# Shaping a minibinder for SOCS5

The target is SOCS5 from Mytilus edulis.

Target sequence: MPWFLCTAAIMLLQHGVDPKWYKIGDVLHQLQEHFRFYRFFHGDYNCIEEETFLTTFLAAGYDLTVSDMNCCKEYFDRSNTDIFKIMHDYSRPSSLKHLVRAKIRNHIRSVNMDTSVFPVIDKLTLPTILQDFLKLYDVSPSDMTSMICYKDSPINRH

Starting binder sequence: GKLKELLKKVFKLDSDVLKKLRKVEAKMGDSPESIKEAKKEMKKAVDEYEKKMEKIIKEIKAA

A model of the two together, with the target as the first chain:
């Protein structure tokens, strides 16, 4: 379940959804509830998909607050140290590279009237590595289809 | 627009499946048989959710 929510949400963020439309604390609370049911089914849990979603959410330009850090501590135990590391890294001043990406994506979003930014990025005369960077492919998978078709999803491992 | 509506659908589907899972959990007894039946019912709800989410992901790719 968190893996399917994360897949769709990651793709929407890559395609240009504004992360500031959501409070990250509400998303974290909902993910925690998914973890509870996952543990009920399978016992242990790995947070890779949630880490990828969180990184993508922040890389897309979400402005992290102190209140958001407190929500993270409330919803996840210390065994999820990579979650805390991601949040801490993004609580620091943003790099120029990150700020430029966020600004370019915001501009495309403002003129695209909430449609995918990918067609505009594809038309830019840029090397593939820079197009991929604008699509957030440096922090999240470029092929999310494999995550949907993953037959070893925790719910389906019976 | 289109992406904002898709995101609303994603979170709506997620909220709906969680409600179904909580209802099954509330009815679950303590016996191994009751737990097995609850997991079976929860799996049906998750499978339905999975199919609906696959449609949304295809819509995102078409956007």
């Amino acid at each position: 379940m968190p893996w399917f929510l994360c897949t769709a949400a990651i793709m929407l963020l890559q395609h240009g959804v504004d992360p500031k439309w959501y409070k990250i604390g509400d998303v974290l609370h909902q993910l925690q509830e998914h973890f509870r049911f996952y543990r009920f089914f399978h016992g242990d849990y790995n947070c890779i998909e949630e880490e990828t979603f969180l990184t993508t959410f922040l890389a897309a330009g979400y402005d992290l607050t102190v209140s958001d850090m407190n929500c993270c501590k409330e919803y996840f135990d210390r065994s999820n140290t990579d979650i805390f590391k991601i949040m801490h890294d993004y609580s620091r001043p943003s790099s120029l590279k990150h700020l430029v990406r966020a600004k370019i994506r915001n501009h495309i979003r403002s003129v695209n009237m909430d449609t995918s930014v990918f067609p505009v990025i594809d038309k830019l005369t840029l090397p593939t590595i820079l197009q991929d960077f604008l699509k957030l492919y440096d922090v999240s998978p470029s092929d999310m289809t494999s995550m949907i078709c993953y037959k070893d999803s925790p719910i389906n491992r019976h | 627009g289109k992406l904002k509506e898709l995101l609303k659908k994603v979170f709506k589907l997620d909220s709906d499946v969680l409600k179904k899972l909580r209802k099954v959990e509330a009815k679950m007894g303590d016996s191994p048989e009751s737990i097995k039946e609850a997991k079976k019912e929860m799996k049906k709800a998750v499978d339905e959710y999975e199919k609906k989410m696959e449609k949304i992901i295809k819509e995102i790719k078409a956007a």

All structures and binding effects here come from computation, not from experiment.

## Step 1: L3T + I60M

Binder Leu3, in helix 1, touches target His15, Val17, Asp114 and Thr115, while binder Ile60, in helix 2, meets target Ala8, Met11, Leu12 and His15. What do threonine and methionine do here?

Result: The pair is predicted to destabilize the complex. Thr3 only grazes the target, Met60 loses His15, and backbone hydrogen bonds to Asp114 disappear. Threonine may be too small and polar here, though either mutation could be responsible.

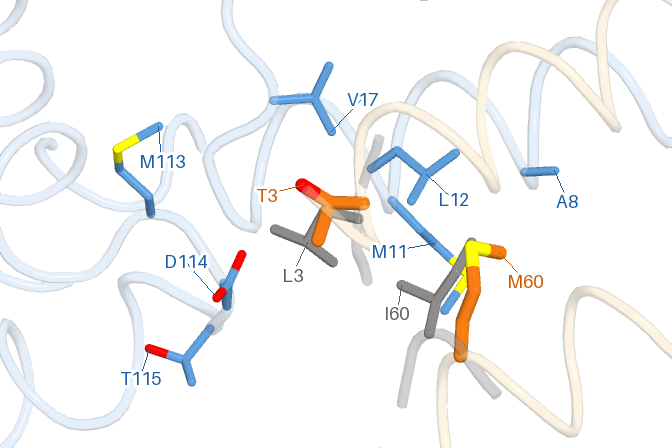
L3T + I60M near target Met11, Leu12, Val17 and Asp114, with old side chains gray, new ones orange and target residues blue. These views use one predicted model apiece and draw its polar contacts as dashes; some don't hold up in repeat predictions, and the text doesn't count them.

## Step 2: D14N

Binder Asp14, in helix 1, touches target Leu5 and hydrogen-bonds to Gln30 and His34. Does its charge matter?

Result: The mutation is predicted to be harmless, but no improvement, and is not kept. Asn14 simply rests against target Gln30, suggesting that the charge and its hydrogen bonds are dispensable.

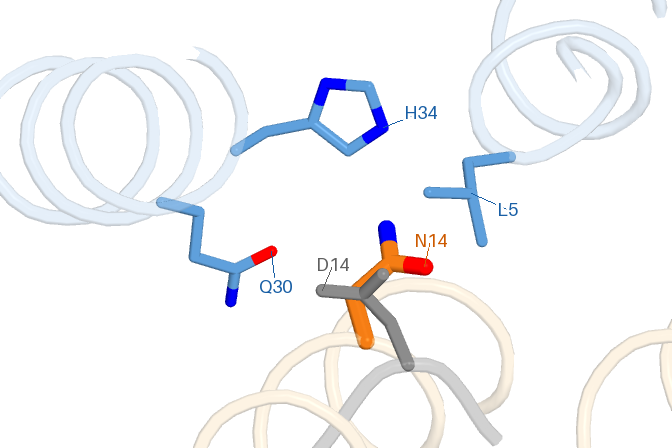
D14N with target Leu5, Gln30 and His34.

## Step 3: L7V + D14G

Binder Leu7 lies against target Leu12, Val17 and Tyr22. What if it shrinks while binder Asp14 loses its side chain?

Result: The calculation is indifferent, so the starting design stays. Val7 keeps the same partners and Gly14 just brushes target Leu5. Neither original side chain seems essential.

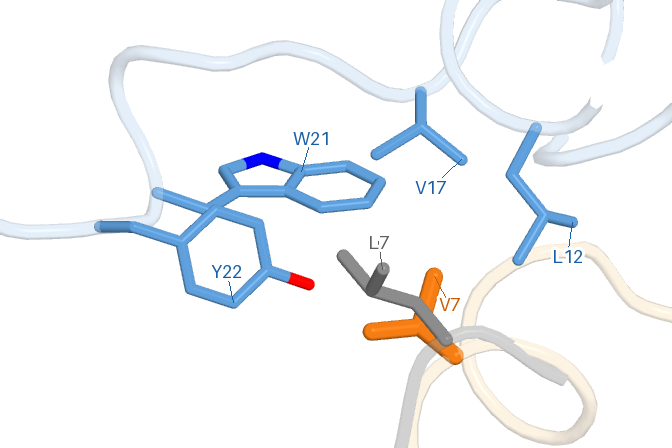
L7V with target Leu12, Val17 and Tyr22.

## Step 4: E50G

Binder Glu50, in helix 2, leans on target Phe4. What happens without that side chain?

Result: Predicted stability is about unchanged, and the mutation is set aside. Gly50 hardly reaches Phe4, so the glutamate probably contributes little overall.

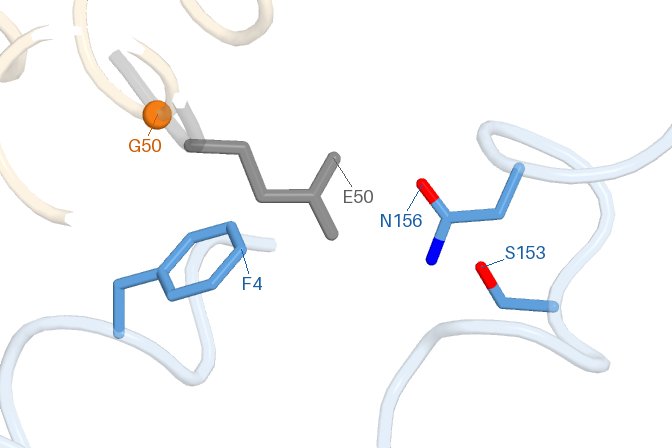
E50G beside target Phe4.

## Step 5: I35E + E50N

Binder Ile35, in helix 2, only skims target Phe40, and binder Glu50 still touches Phe4. How do a new charge and a short amide fare?

Result: They are predicted to stabilize the complex, and this becomes the best design so far. Asn50 retains Phe4 and hydrogen-bonds to the backbone of target Pro2, while Glu35 remains peripheral. The new bond is a plausible cause, but the mutations are not separated.

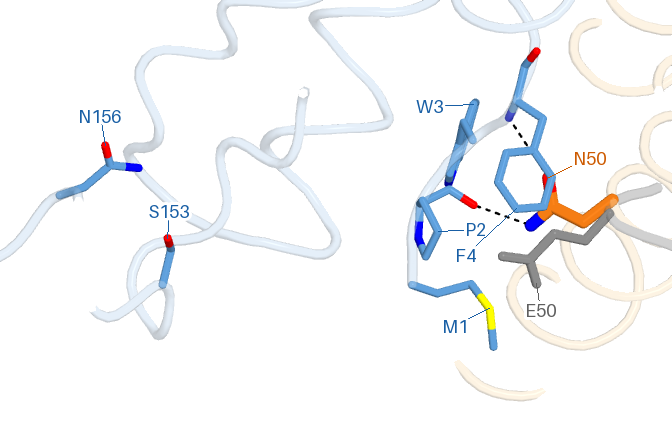
E50N with target Pro2, Trp3 and Phe4.

## Step 6: L18W + K61E

Binder Leu18, in helix 1, sits against target Glu33, His34 and Phe37, and binder Lys61 touches target Met11. What follows from a larger ring and a reversed charge?

Result: The calculation strongly disfavors the pair. Trp18 adds target Phe4 and a hydrogen bond to His34, and Glu61 keeps Met11, but binder Arg22 and Glu25 lose their contact with Phe37. The bulky ring may displace its neighbors, although the charge reversal could also matter.

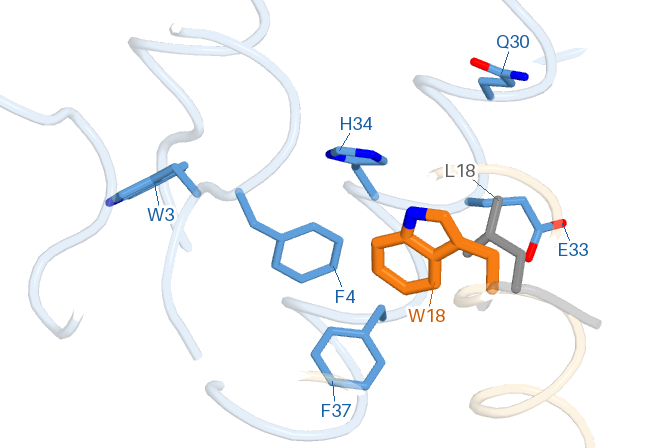
L18W with target Phe4, Glu33, His34 and Phe37.

## Step 7: D14L + L18S + R22K

Along helix 1, binder Asp14 bonds to target Gln30 and His34, Leu18 covers target Phe37, and Arg22 forms a salt bridge with target Glu33. What if all three change?

Result: The combination is predicted to be harmful. Leu14 touches His34, Ser18 barely reaches the target, and Lys22 keeps Phe37 without the salt bridge. Lost nonpolar packing and lost charge pairing are both possible causes.

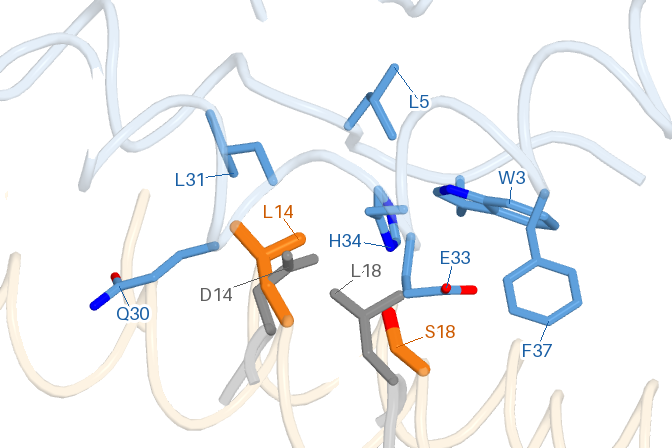
D14L + L18S with target Gln30, Glu33, His34 and Phe37.

## Step 8: L3Y + N50Y

Binder Leu3 nestles among target Leu12, His15, Val17, Asp114 and Thr115, while binder Asn50 bonds to the target's Pro2 backbone. Do tyrosines suit these sites?

Result: The calculation disfavors them. Tyr3 trades Asp114 for Ser116, and Tyr50 touches target Trp3, Phe4 and Tyr45 but gives up the hydrogen bond. Added aromatic surface apparently fails to repay those losses.

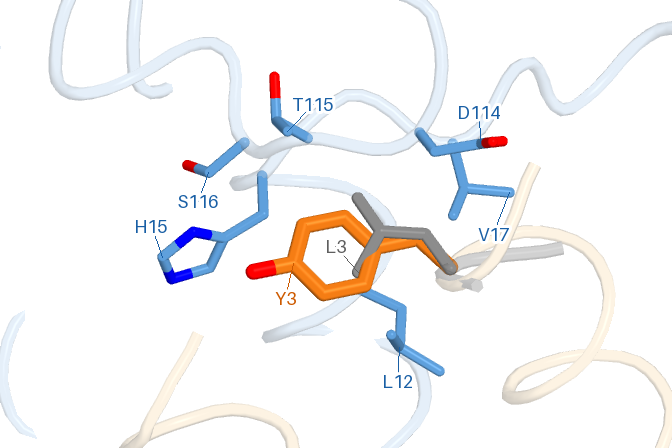
L3Y with target Leu12, His15, Val17, Asp114 and Ser116.

## Step 9: D14Q + K61L

Binder Asp14 bonds to target Gln30 and His34, and binder Lys61, near the end of helix 2, touches target Met11. What if both charges go?

Result: The pair is predicted to destabilize the complex. Gln14 hydrogen-bonds to Gln30 and the backbone of target Leu5, and Leu61 still touches Met11. These reasonable contacts do not explain the outcome, though binder Phe11 does lose its backbone hydrogen bond to Gln30.

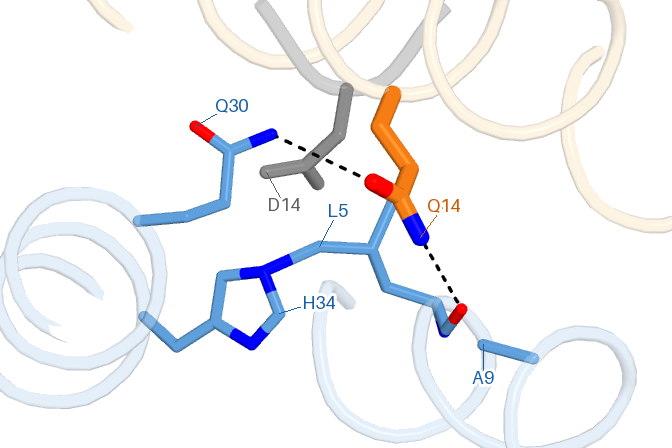
D14Q with target Leu5, Gln30 and His34.

## Step 10: L3V + E25L

Binder Leu3 lies beside target Asp114, and binder Glu25, in helix 1, forms a salt bridge with target Arg36 and touches Phe37. How do valine and leucine compare?

Result: Together they are predicted to be harmful. Val3 bonds to the Asp114 backbone, but binder Gly1 and Lys4 lose their bonds to that residue. Leu25 moves to target Phe40 with no salt bridge. Either loss could account for the decline.

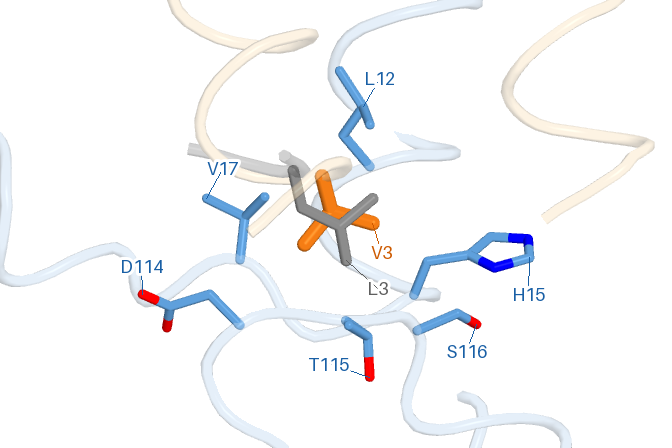
L3V with target Leu12, Val17, Asp114 and Thr115.

## Step 11: L7K + D14I + M53Q

Binder Leu7 touches target Ala9, Leu12, Val17 and Tyr22, and binder Asp14 bonds to Gln30 and His34. Binder Met53, in helix 2, lies on target Phe4 and Leu5. What does this exchange of polar and nonpolar groups bring?

Result: It is predicted to be helpful and becomes the best design so far. Lys7 keeps Val17 and Tyr22, Ile14 rests on Gln30, and Gln53 hydrogen-bonds to the backbone of target Phe4, Thr7 and Ala8. An amide suits the unpaired backbone groups where a target helix begins, which may explain the gain, but no mutation is isolated.

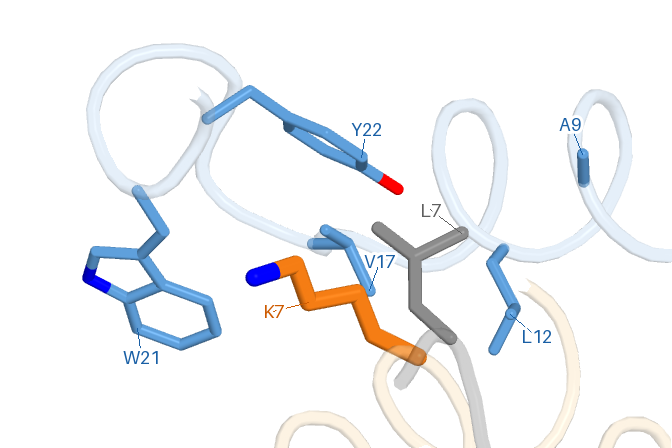
L7K with target Val17, Trp21 and Tyr22.

## Step 12: L3D + K7D + I57T

Binder Leu3 now touches target Gly16, Asp114 and Thr115, and binder Lys7 meets Val17 and Tyr22. Binder Ile57, in helix 2, covers target Thr7, Ala8 and Met11. What do short polar replacements do?

Result: They are predicted to destabilize the complex severely, and no reliable binding arrangement emerges. Contacts cannot be read, but reduced nonpolar packing and an acid near target Asp114 are likely liabilities.

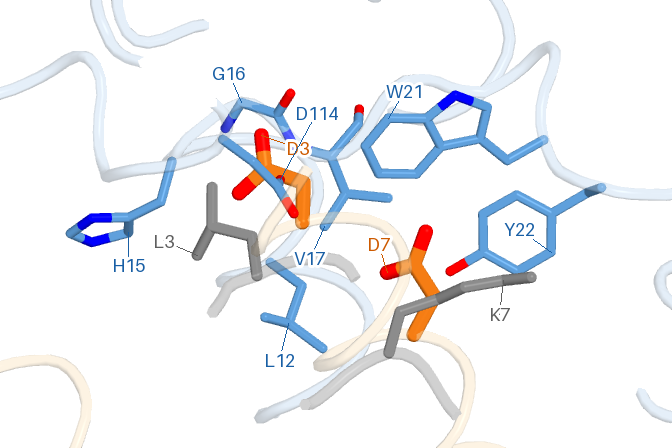
L3D + K7D, laid onto the earlier design's pose, with target Leu12, Val17, Tyr22 and Asp114.

## Step 13: L21Q

Binder Leu21, in helix 1, contacts target Trp3, Phe37 and Phe41. Can an amide take its place?

Result: The mutation is disfavored by the calculation. Gln21 keeps Phe37 and hydrogen-bonds to the backbone of target Glu33, but loses Trp3 and Phe41. This aromatic patch probably prefers a nonpolar partner.

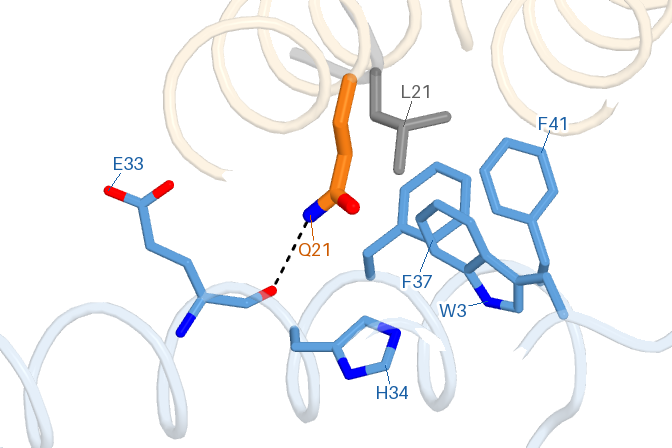
L21Q with target Trp3, Glu33, Phe37 and Phe41.

## Step 14: K43F + Q53N

In helix 2, binder Lys43 touches target Met1, and binder Gln53 bonds to the backbone of target Phe4, Thr7 and Ala8. What about a ring at one site and a shorter amide at the other?

Result: The pair is predicted to be very harmful, leaving the binder's placement uncertain. Asparagine may fall short of the backbone groups that glutamine reaches, though Phe43 could share the blame.

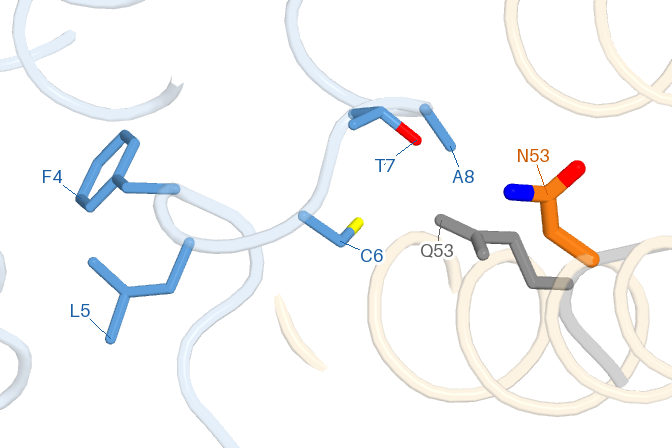
Q53N with target Phe4, Thr7 and Ala8.

## Step 15: F11N + R22W + Q53W

Binder Phe11, in helix 1, touches target Tyr22, Asp26 and Gln30. Binder Arg22 pairs with target Glu33, and Gln53 bonds to the target backbone. What if one ring is removed and two are added?

Result: The calculation strongly disfavors this variant and cannot place it with confidence. The mutations remove an aromatic contact, a charge partner and a hydrogen-bonding amide at once, so any of them may be the cause.

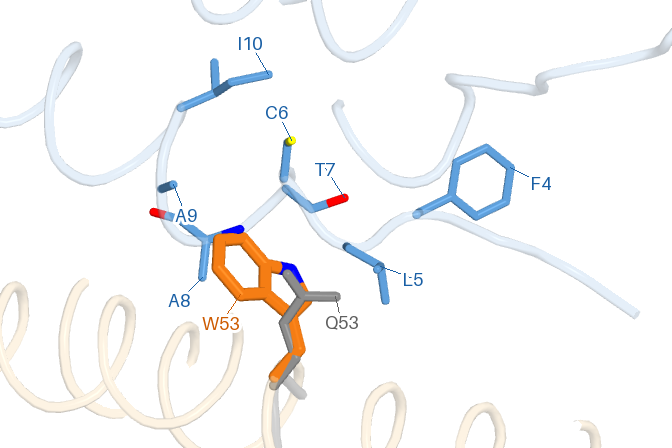
Q53W, laid onto the earlier design's pose, with target Phe4, Leu5, Thr7 and Ala8.

## Step 16: E25L

Binder Glu25 pairs with target Arg36 and touches Phe37 and Phe40. How does leucine fare on its own?

Result: It is predicted to destabilize the complex. Leu25 keeps both rings but cannot form the salt bridge. As in step 10, this suggests that the charge pair is worth more than added hydrophobicity.

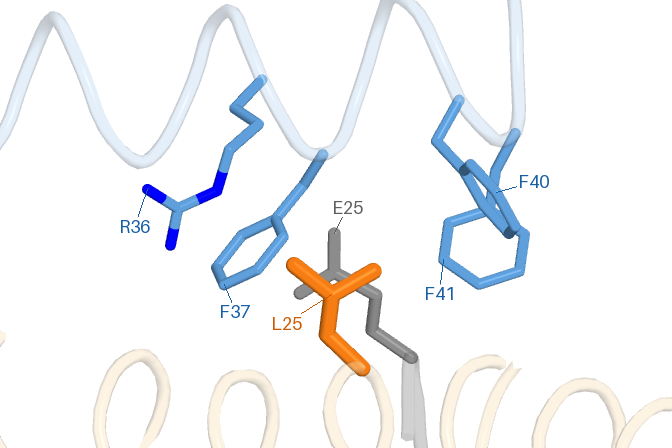
E25L with target Arg36, Phe37 and Phe40.

## Step 17: G1R

Binder Gly1, in the loop before helix 1, hydrogen-bonds through its backbone to target Asp114. What does a positive side chain do beside this acid?

Result: The mutation is predicted to be harmful. Arg1 bonds to Asp114 through its backbone but forms no salt bridge. Farther away, binder Phe11 loses target Asp26 and its bond to Gln30, hinting at a shift that the local contacts do not explain.

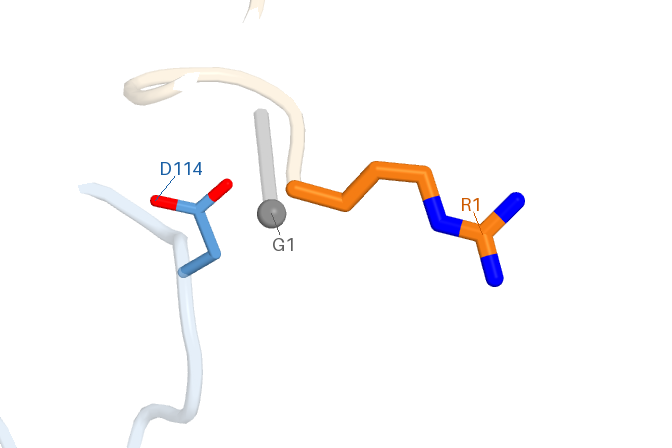
G1R beside target Asp114.

## Step 18: K4R

Binder Lys4, in helix 1, lies against target Trp21 and bonds through its backbone to Asp114. Does the kind of positive group matter?

Result: Arginine is favored by the calculation and is kept. Arg4 has the same partners, so the contacts do not explain the gain. Its flat guanidinium group may sit better against the tryptophan ring.

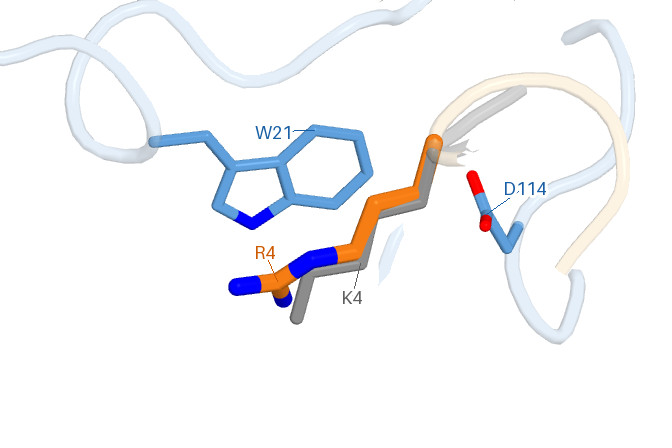
K4R with target Trp21 and Asp114.

## What this target wants from a binder

The best design overall carries K4R + L7K + D14I + I35E + E50N + M53Q. The calculation favors it strongly over the start and models its interface confidently.

Final binder sequence: GKLRELKKKVFKLISDVLKKLRKVEAKMGDSPESEKEAKKEMKKAVDEYNKKQEKIIKEIKAA

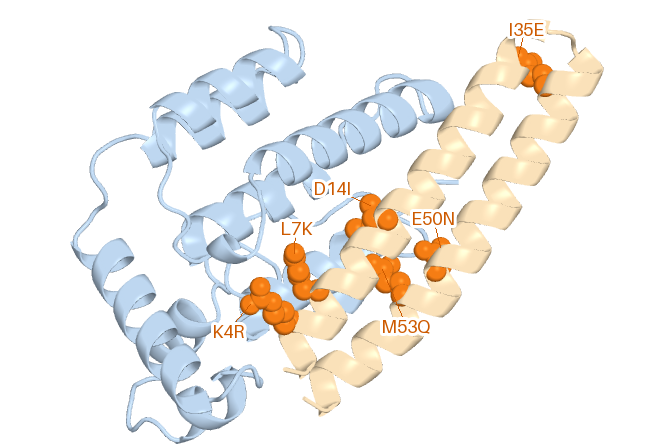
The final complex, with the target pale blue, the binder pale orange and side chains that differ from the start as orange spheres.

The predictions favor nonpolar side chains against the target's hydrophobic patches. Binder Leu21 meets target Trp3, Phe37 and Phe41, with Leu18 also on Phe37. Binder Phe11 meets target Tyr22, Ile57 and Ile60 cover target Ala8 and Met11, and Leu3 sits by target Asp114 and Thr115. Of these, only Leu21 is tested alone.

They also favor well-placed polar groups: binder Glu25 opposite target Arg36, Arg4 against target Trp21 and, less certainly, Arg22 opposite target Glu33 and Gln53 reaching the backbone of target Phe4, Thr7 and Ala8. Binder positions 7, 14 and 50 appear more tolerant.

The calculation argues against glutamine at binder position 21, leucine at 25 and arginine at 1. Combinations replacing binder Leu3, Leu18 or Gln53 are also disfavored, and a new hydrogen bond or a larger side chain does not by itself promise better predicted binding.